# Reading an antibody interface with a Paenibacillus DUF3788 protein

Our target is a DUF3788 domain-containing protein from Paenibacillus: MNSQRLCDKEVVPTEEQIYTFIGAEAKQAWIELSRFAEQNYDHQPELNFGGKNYGWNVRYRKSGKTLFAMFPEKEGFTVLLVLGKKEIEAYTGKMEEFGAYFKSVYEAAAQFHDGRWLWIKVHSIDELKDIVQMILIKKKPKKRG

Our starting binder is an antibody Fv: VH: QVQLQESGPGLVKPSETLSLTCTVSGFSISNYFLHWVRQAPGKGLEWLGVISSSGKTYYNTPFTSRLTISVDTSKNQFSLKLSSVTAADTAVYYCARGHQVVLVHWGQGTLVTVSS VL: EIVLTQSPDFQSVTPKEKVTITCRASQSVSRYLHWYQQKPDQSPKLLIKHASELASGIPSRFSGSGSGTDFTLTINSLEAEDAATYYCQQLTDYPLTFGQGTKLEIK

A model of the two together, with the target as the first chain:
């Protein structure tokens, strides 16, 4: 696995540096997913250093709970979704609506004490459909009037 | 060293069930996606199906009623059964270990001929 | 079902030259496309994953590019051992599907 991440805790990345690092196609996806989160949820983006192995990430948090996190990588990024028991049950009832890659990530994912951790690679905006659907399952969007 | 080896009858009569076993070494099958792929003589690769590390199966559309993929973790083996075979099922059959849906390690293949 | 169409079906090639093979998908597969090499009487071997990422142990003369529906495999300085059939495969949706193959032979 030769995924390259921003792993120097002393070099705090700016938004522009993140965009340059992830590349033009992934930038469009990053912005679209960020927009989706901000338009549909009260969770706020937070730049976080996940240690030398995971690196810098932007996570969307509200009241100490993380909705999802985005980890910049060279020419892409990875989304982390952590599913608890309730979300796992909901996914199981809807799994046929998901693409093969997302299903394979789910099927391969490790079970930890805090949930099932899904690490989903994103290279372009076309790859967001299943991620968005899983976020909607994880947390009902706020009322939009 | 990761190795996969297909085994089973080389000749199967029409209307019978084709049954193959993939014996693996160098890894535990419970941790990986396990695929079957075939190749008719002179033709391209055709994905048949997969069993995931969690036991979920996905089959190619023409085979959904005829194909069964299963695992035997105690023997570190997985298998393919294809019922009601015809001459069109004559092919080299490969088993493969997936990093999920990426087929990284392949067996050497075994020719199965369907003939009376 | 996503159909992958490769071009050309067959190409006669000369060592040291640049060779380009294409794969077109019937609908977007984003970057979820792999390339395999199959030499005569051998099992397929993974060359490139996720459109452009070289698999372990693959020489740097191989490269891949593309996203969406149009993908290219390039061999920058062909060697005689590269004579083989090449397949693209998509993994965006089940069933996983392969292209029909491109056979390269040495002139």
């Amino acid at each position: 696995m030769n995924s390259q991440r921003l792993c120097d805790k002393e070099v705090v990345p700016t938004e522009e540096q993140i965009y340059t690092f992830i590349g033009a196609e992934a930038k469009q996806a990053w912005i679209e997913l960020s927009r989706f989160a901000e338009q549909n949820y009260d969770h706020q983006p937070e730049l976080n250093f996940g240690g030398k192995n995971y690196g810098w990430n932007v996570r969307y948090r509200k009241s100490g709970k993380t909705l999802f996190a985005m980890f910049p990588e060279k020419e892409g990024f990875t989304v982390l979704l952590v599913l608890g028991k309730k979300e796992i049950e909901a996914y199981t009832g809807k799994m046929e609506e998901f693409g093969a890659y997302f299903k394979s990530v789910y099927e391969a994912a490790a079970q930890f004490h805090d949930g099932r951790w899904l690490w989903i690679k994103v290279h372009s905006i076309d790859e967001l459909k299943d991620i968005v659907q899983m976020i909607l399952i994880k947390k009902k969007p706020k009322k939009r009037g | 060293q990761v190795q996969l080896q297909e085994s089973g009858p080389g000749l199967v009569k029409p209307s019978e069930t084709l049954s193959l076993t993939c014996t693996v070494s160098g890894f535990s099958i419970s941790n990986y996606f396990l695929h079957w792929v075939r190749q008719a003589p002179g033709k391209g690769l055709e994905w048949l199906g997969v069993i995931s590390s969690s036991g979920k199966t996905y089959y190619n559309t023409p085979f959904t009623s005829r194909l069964t993929i299963s695992v035997d973790t105690s023997k570190n083996q997985f298998s393919l059964k294809l019922s009601s075979v015809t001459a069109a099922d004559t092919a080299v059959y490969y088993c493969a270990r997936g990093h999920q849906v990426v087929l990284v390690h392949w067996g050497q293949g075994t020719l199965v001929t369907v003939s009376s | 079902e996503i159909v992958l169409t490769q071009s050309p079906d067959f190409q006669s090639v000369t060592p040291k030259e640049k060779v380009t093979i294409t794969c077109r998908a019937s609908q977007s597969v984003s970057r979820y496309l792999h390339w395999y090499q199959q030499k005569p009487d051998q099992s397929p071997k993974l060359l490139i994953k996720h459109a452009s990422e070289l698999a372990s142990g693959i020489p740097s003369r191989f490269s891949g590019s593309g996203s969406g529906t149009d993908f290219t495999l390039t061999i920058n300085s062909l060697e005689a051992e590269d004579a083989a059939t090449y397949y693209c495969q998509q993994l965006t949706d089940y069933p996983l599907t392969f292209g029909q193959g491109t056979k390269l032979e040495i002139k």

The site is mostly helical. The heavy chain meets target S104, V105, E107 and A108, while the light chain covers target A100 and Y101 and reaches the acidic E25, D126 and E127. Numbering runs sequentially along each chain, without an antibody scheme.

Every structure here is modelled, and every effect on binding is computed from those models rather than measured. We compare each candidate with the running best, initially the starting Fv.

## The heavy chain over target S104 and A108

We begin with two heavy-chain substitutions, F to P at position 33 and Q to Y at position 100. Both original residues rest on target S104 and A108, and the glutamine also touches V105 and hydrogen-bonds to S104. Were the binder to take on this pair, the predicted result would be a loss of binding. The model cannot place the candidate reliably, so we have no new contacts to read.

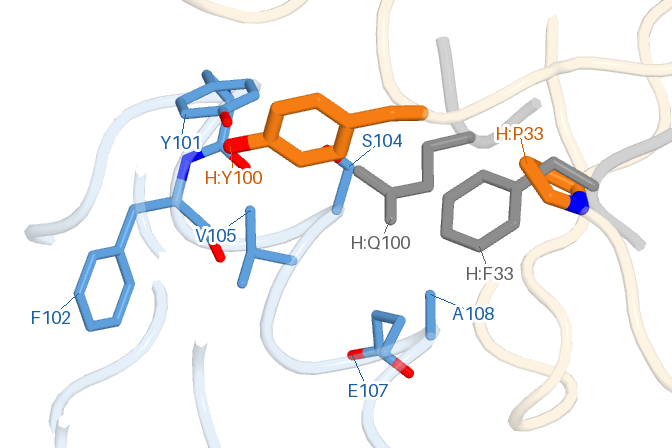
Heavy-chain F to P at 33 and Q to Y at 100 are overlaid on the earlier pose near target S104 and A108, with old side chains gray, new ones orange and target residues blue. Throughout, dashed lines are the polar contacts of just the one model drawn; the text goes by what most predictions agree on, which may be fewer bonds.

Now take heavy-chain Q to Y at position 100 alone, replacing that same partner of target S104. The modelled interface is likely worse than that of the running best. Its pose is uncertain, but perhaps the ring fits these surroundings too poorly to repay the glutamine's hydrogen bond.

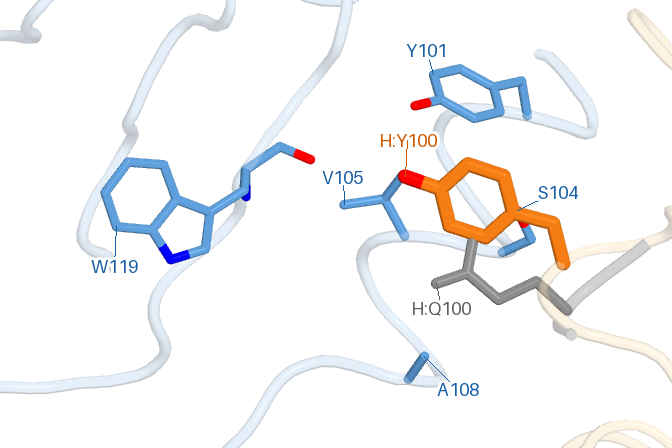
Heavy-chain Q to Y at 100 is overlaid on the earlier pose beside target Y101, S104, V105 and A108.

## The light chain between target E25 and A100

This candidate has light-chain R to S at position 31 and T to Y at position 92. The arginine forms a salt bridge with target E25 and leans on H123, while the threonine bonds backbone to backbone with target A100. Carrying both substitutions, the binder is expected to attach about as firmly, so we keep the starting Fv. The serine hydrogen-bonds to target S124 and E127, possibly offsetting the lost bridge, and the tyrosine preserves the backbone bond.

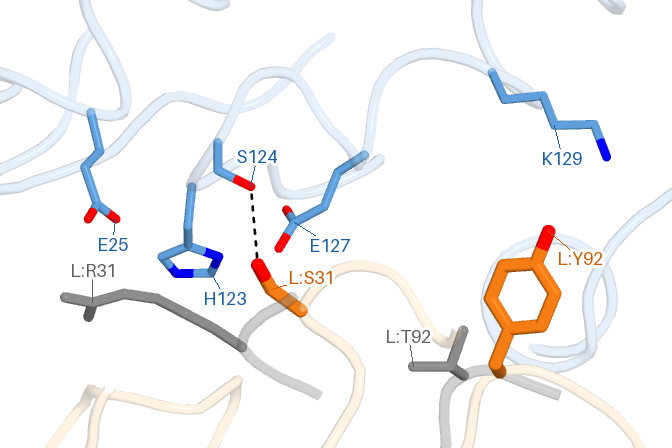
Light-chain R to S at 31 and T to Y at 92 appear with target E25, S124, E127 and K129.

Next comes light-chain T to R at position 92, at that backbone link to target A100. The prediction is a gain in affinity, and this becomes the running best. The backbone bond is unchanged, so direct contacts do not explain the gain. A positive charge may simply suit the acidic surface nearby.

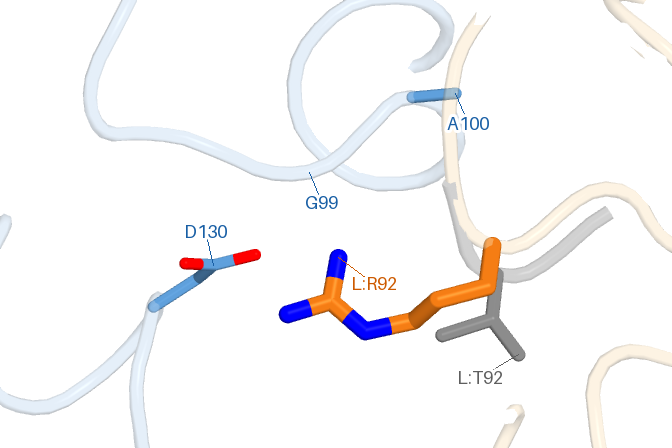
Light-chain T to R at 92 appears with target G99, A100 and D130.

## Both chains along the target helices

With light-chain R92 carried forward, we make heavy-chain Q to Y at position 100. Here the glutamine hydrogen-bonds to target S104 and touches A108. The model expects binding to fall sharply. No dependable pose emerges, and the ring may again be poorly accommodated.

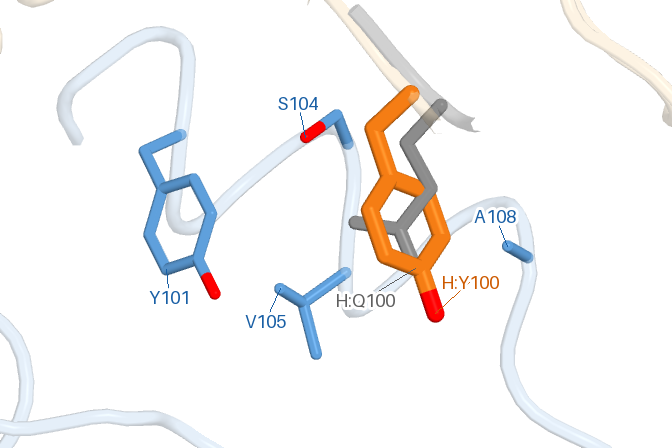
Heavy-chain Q to Y at 100 appears with target Y101, S104, V105 and A108.

Consider light-chain S to K at position 30, where the serine lies against target E127. Were the binder to adopt it, we would expect a large loss of binding. The placement is unresolved, but lysine's length may outweigh any attraction to the neighbouring acids.

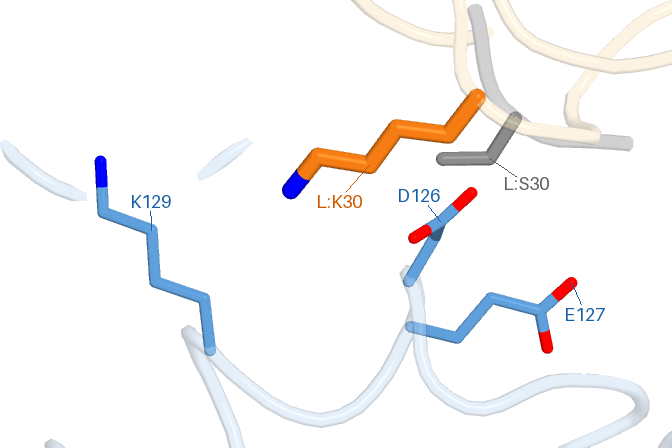
Light-chain S to K at 30 appears with target D126, E127 and K129.

Now we pair heavy-chain V to L at position 101 with light-chain Y to N at position 94. The valine grazes target S104, and the tyrosine rests on target A100. The predicted interface is far worse than that of the running best. Crowding by leucine or lost aromatic packing could be responsible, but we have neither a trustworthy pose nor a way to separate them.

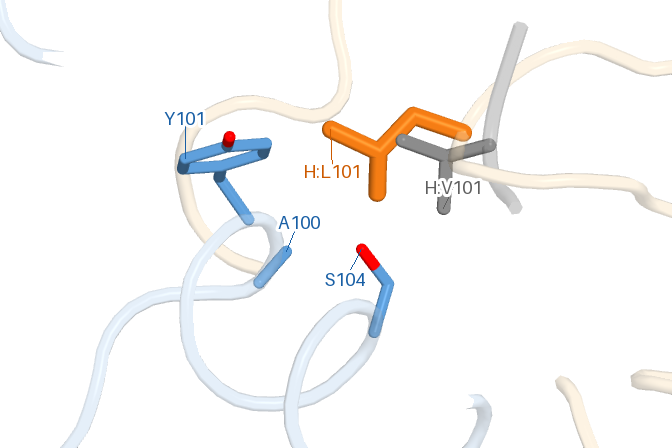
Heavy-chain V to L at 101 appears with target A100, Y101 and S104.

Another candidate combines light-chain Y to E at position 32 and Y to R at position 94. The first ring contacts target Y101 and E127, the second target A100. Carrying these, the binder is predicted to attach much less firmly. The model finds no convincing arrangement. Two packing surfaces disappear together, and the glutamate might also repel target E127.

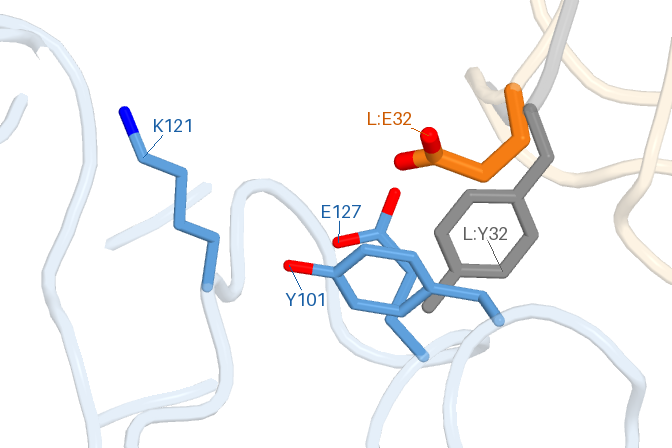
Light-chain Y to E at 32 is overlaid on the earlier pose beside target Y101, K121 and E127.

In CDR-H2, take heavy-chain S to R at position 52. This serine sits against target E107 and hydrogen-bonds to it. The prediction is a large loss of affinity. Without a reliable structure, we can only infer that arginine is too bulky for this close contact, despite its complementary charge.

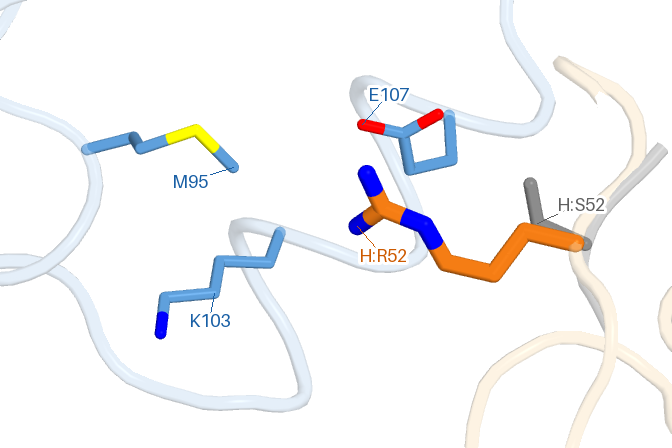
Heavy-chain S to R at 52 is overlaid on the earlier pose beside target M95, K103 and E107.

## The light-chain loops and their neighbours

Here is light-chain R to H at position 31, replacing the residue that bridges to target E25 and touches H123. The model expects binding to hold roughly steady, and the arginine stays. Histidine keeps the contact with target H123 and hydrogen-bonds to E25, S124 and E127. A polar network can apparently stand in for the salt bridge.

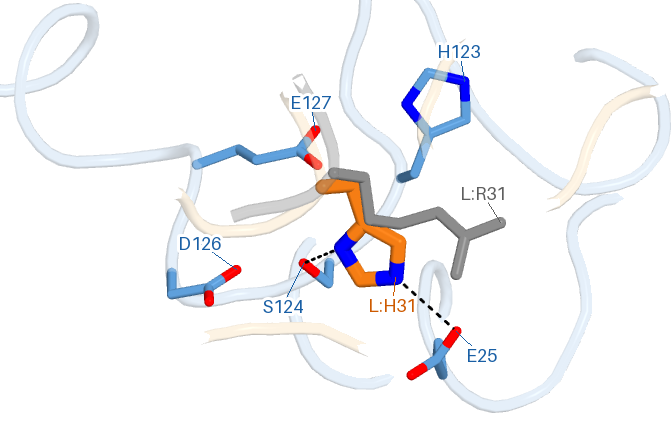
Light-chain R to H at 31 appears with target E25, H123, S124 and E127.

Next is light-chain R to Y at position 92, whose backbone bonds to target A100. Were the binder to accept this substitution, the computed result would be weaker binding. The pose is uncertain, but since tyrosine could make that backbone bond earlier, the missing charge is a plausible cause.

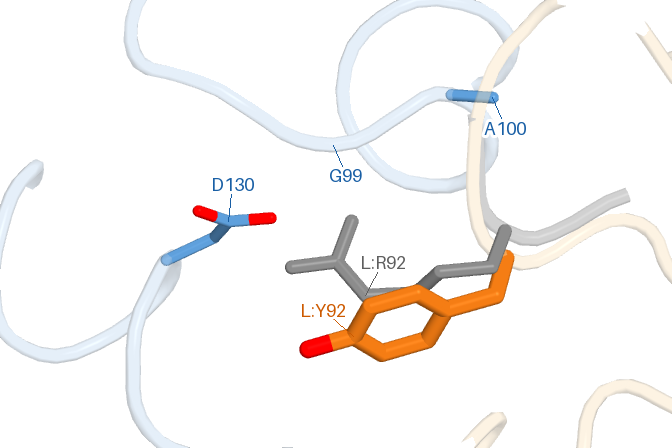
Light-chain R to Y at 92 appears with target G99, A100 and D130.

We now combine heavy-chain Y to W at position 58 with light-chain Y to F at position 32. The former tyrosine lies against target K103, the latter against target Y101 and E127. The modelled interface is likely far worse than that of the running best. No clear pose tells us whether the larger ring, the missing hydroxyl or both are responsible.

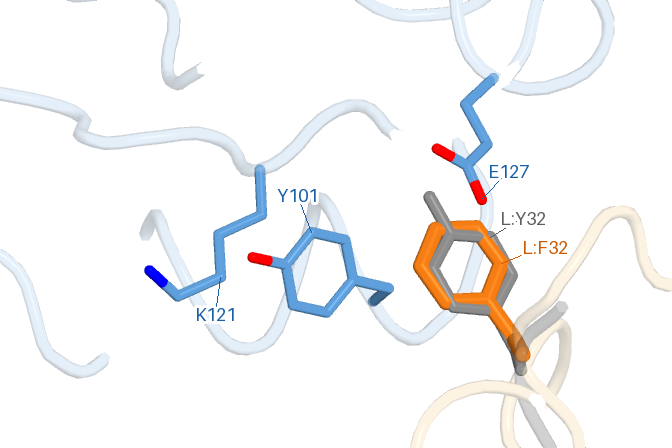
Light-chain Y to F at 32 appears with target Y101, K121 and E127.

## Around target A100 and Y101

Take light-chain L to A at position 91, where the leucine only brushes target A100 and Y101. Carrying alanine, the binder is predicted to attach much more firmly, giving us a new running best. Alanine makes equally slight contact, but light-chain R92 gains a salt bridge with target D130, and light-chain Y94 now meets target K103. Removing bulk probably lets CDR-L3 settle more favorably.

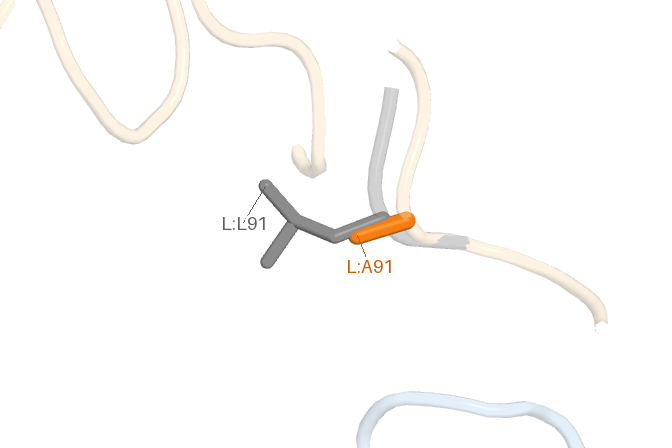
Light-chain L to A at 91 is shown, with no target residue close enough to draw.

On that background, we make heavy-chain F to P at position 33 and Q to Y at position 100. The phenylalanine touches target S104, E107 and A108, while the glutamine bonds to S104 and touches A108. The prediction is an affinity gain, and both substitutions join the running best.

The tyrosine spreads across target Y101, S104, V105 and A108, and the proline scarcely reaches S104. Heavy-chain S52 and S54 lose hydrogen bonds to target E107, but heavy-chain Y58 gains one, and heavy-chain V101 gains contact with target A100. Proline may make room for the ring, though neither substitution is isolated here. Remember that this same pair ranks worse on the starting Fv, so its benefit appears to depend on the altered light chain.

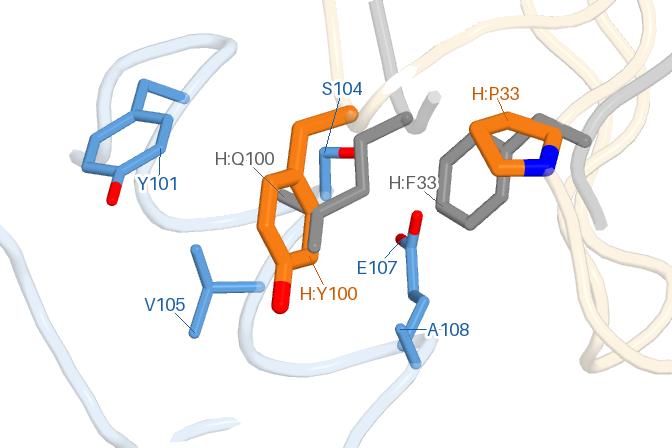
Heavy-chain F to P at 33 and Q to Y at 100 appear with target Y101, S104, V105, E107 and A108.

Now consider light-chain A to P at position 91 and R to T at position 92. The alanine skims target A100 and Y101. The arginine bonds to the backbone of target A100 and bridges to D130, although it lies near the similarly charged K129. The model expects binding to fall steeply, so neither substitution is kept. We have no secure pose, but threonine cannot form the salt bridge, and proline may distort the loop.

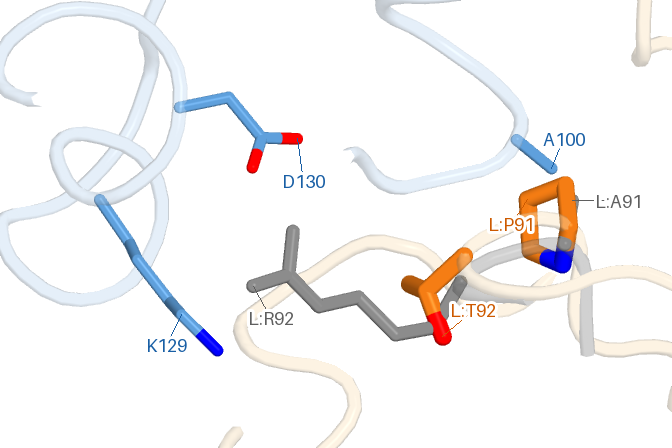
Light-chain A to P at 91 and R to T at 92 are overlaid on the earlier pose beside target A100, K129 and D130.

## The whole interface

The best design carries heavy-chain P33 and Y100 with light-chain A91 and R92. Its interface is confidently modelled, and its predicted binding is far better than the starting Fv's.

Here is its sequence: VH: QVQLQESGPGLVKPSETLSLTCTVSGFSISNYPLHWVRQAPGKGLEWLGVISSSGKTYYNTPFTSRLTISVDTSKNQFSLKLSSVTAADTAVYYCARGHYVVLVHWGQGTLVTVSS VL: EIVLTQSPDFQSVTPKEKVTITCRASQSVSRYLHWYQQKPDQSPKLLIKHASELASGIPSRFSGSGSGTDFTLTINSLEAEDAATYYCQQARDYPLTFGQGTKLEIK

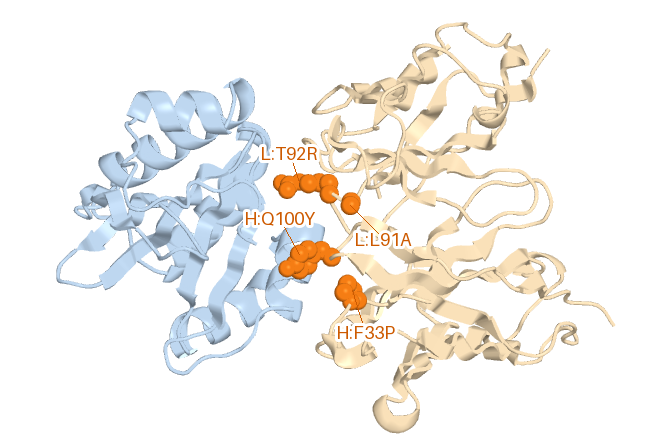
The final complex shows the target in pale blue and the binder in pale orange, with side chains that differ from the start as orange spheres.

So what does this target want? In the light chain, the predictions favor a small residue at 91 beside an arginine at 92 that reaches target D130 while its backbone holds A100. They favor keeping light-chain Y32 against target Y101 and E127, and light-chain Y94 against target A100 and K103, although both are varied only in pairs. Light-chain position 31 is more forgiving, accepting other polar partners for the acidic patch.

In the heavy chain, they favor tyrosine at 100 across the target helix, but only in the company of proline at 33 and the altered CDR-L3. Heavy-chain V101 adds compact packing on target A100 and Y101, while the CDR-H2 serines and heavy-chain Y58 gather around target E107.

The predictions argue against long positive side chains at heavy-chain 52 or light-chain 30, and against stripping away the light-chain rings. Opposite charge seems to help only where the side chain also fits.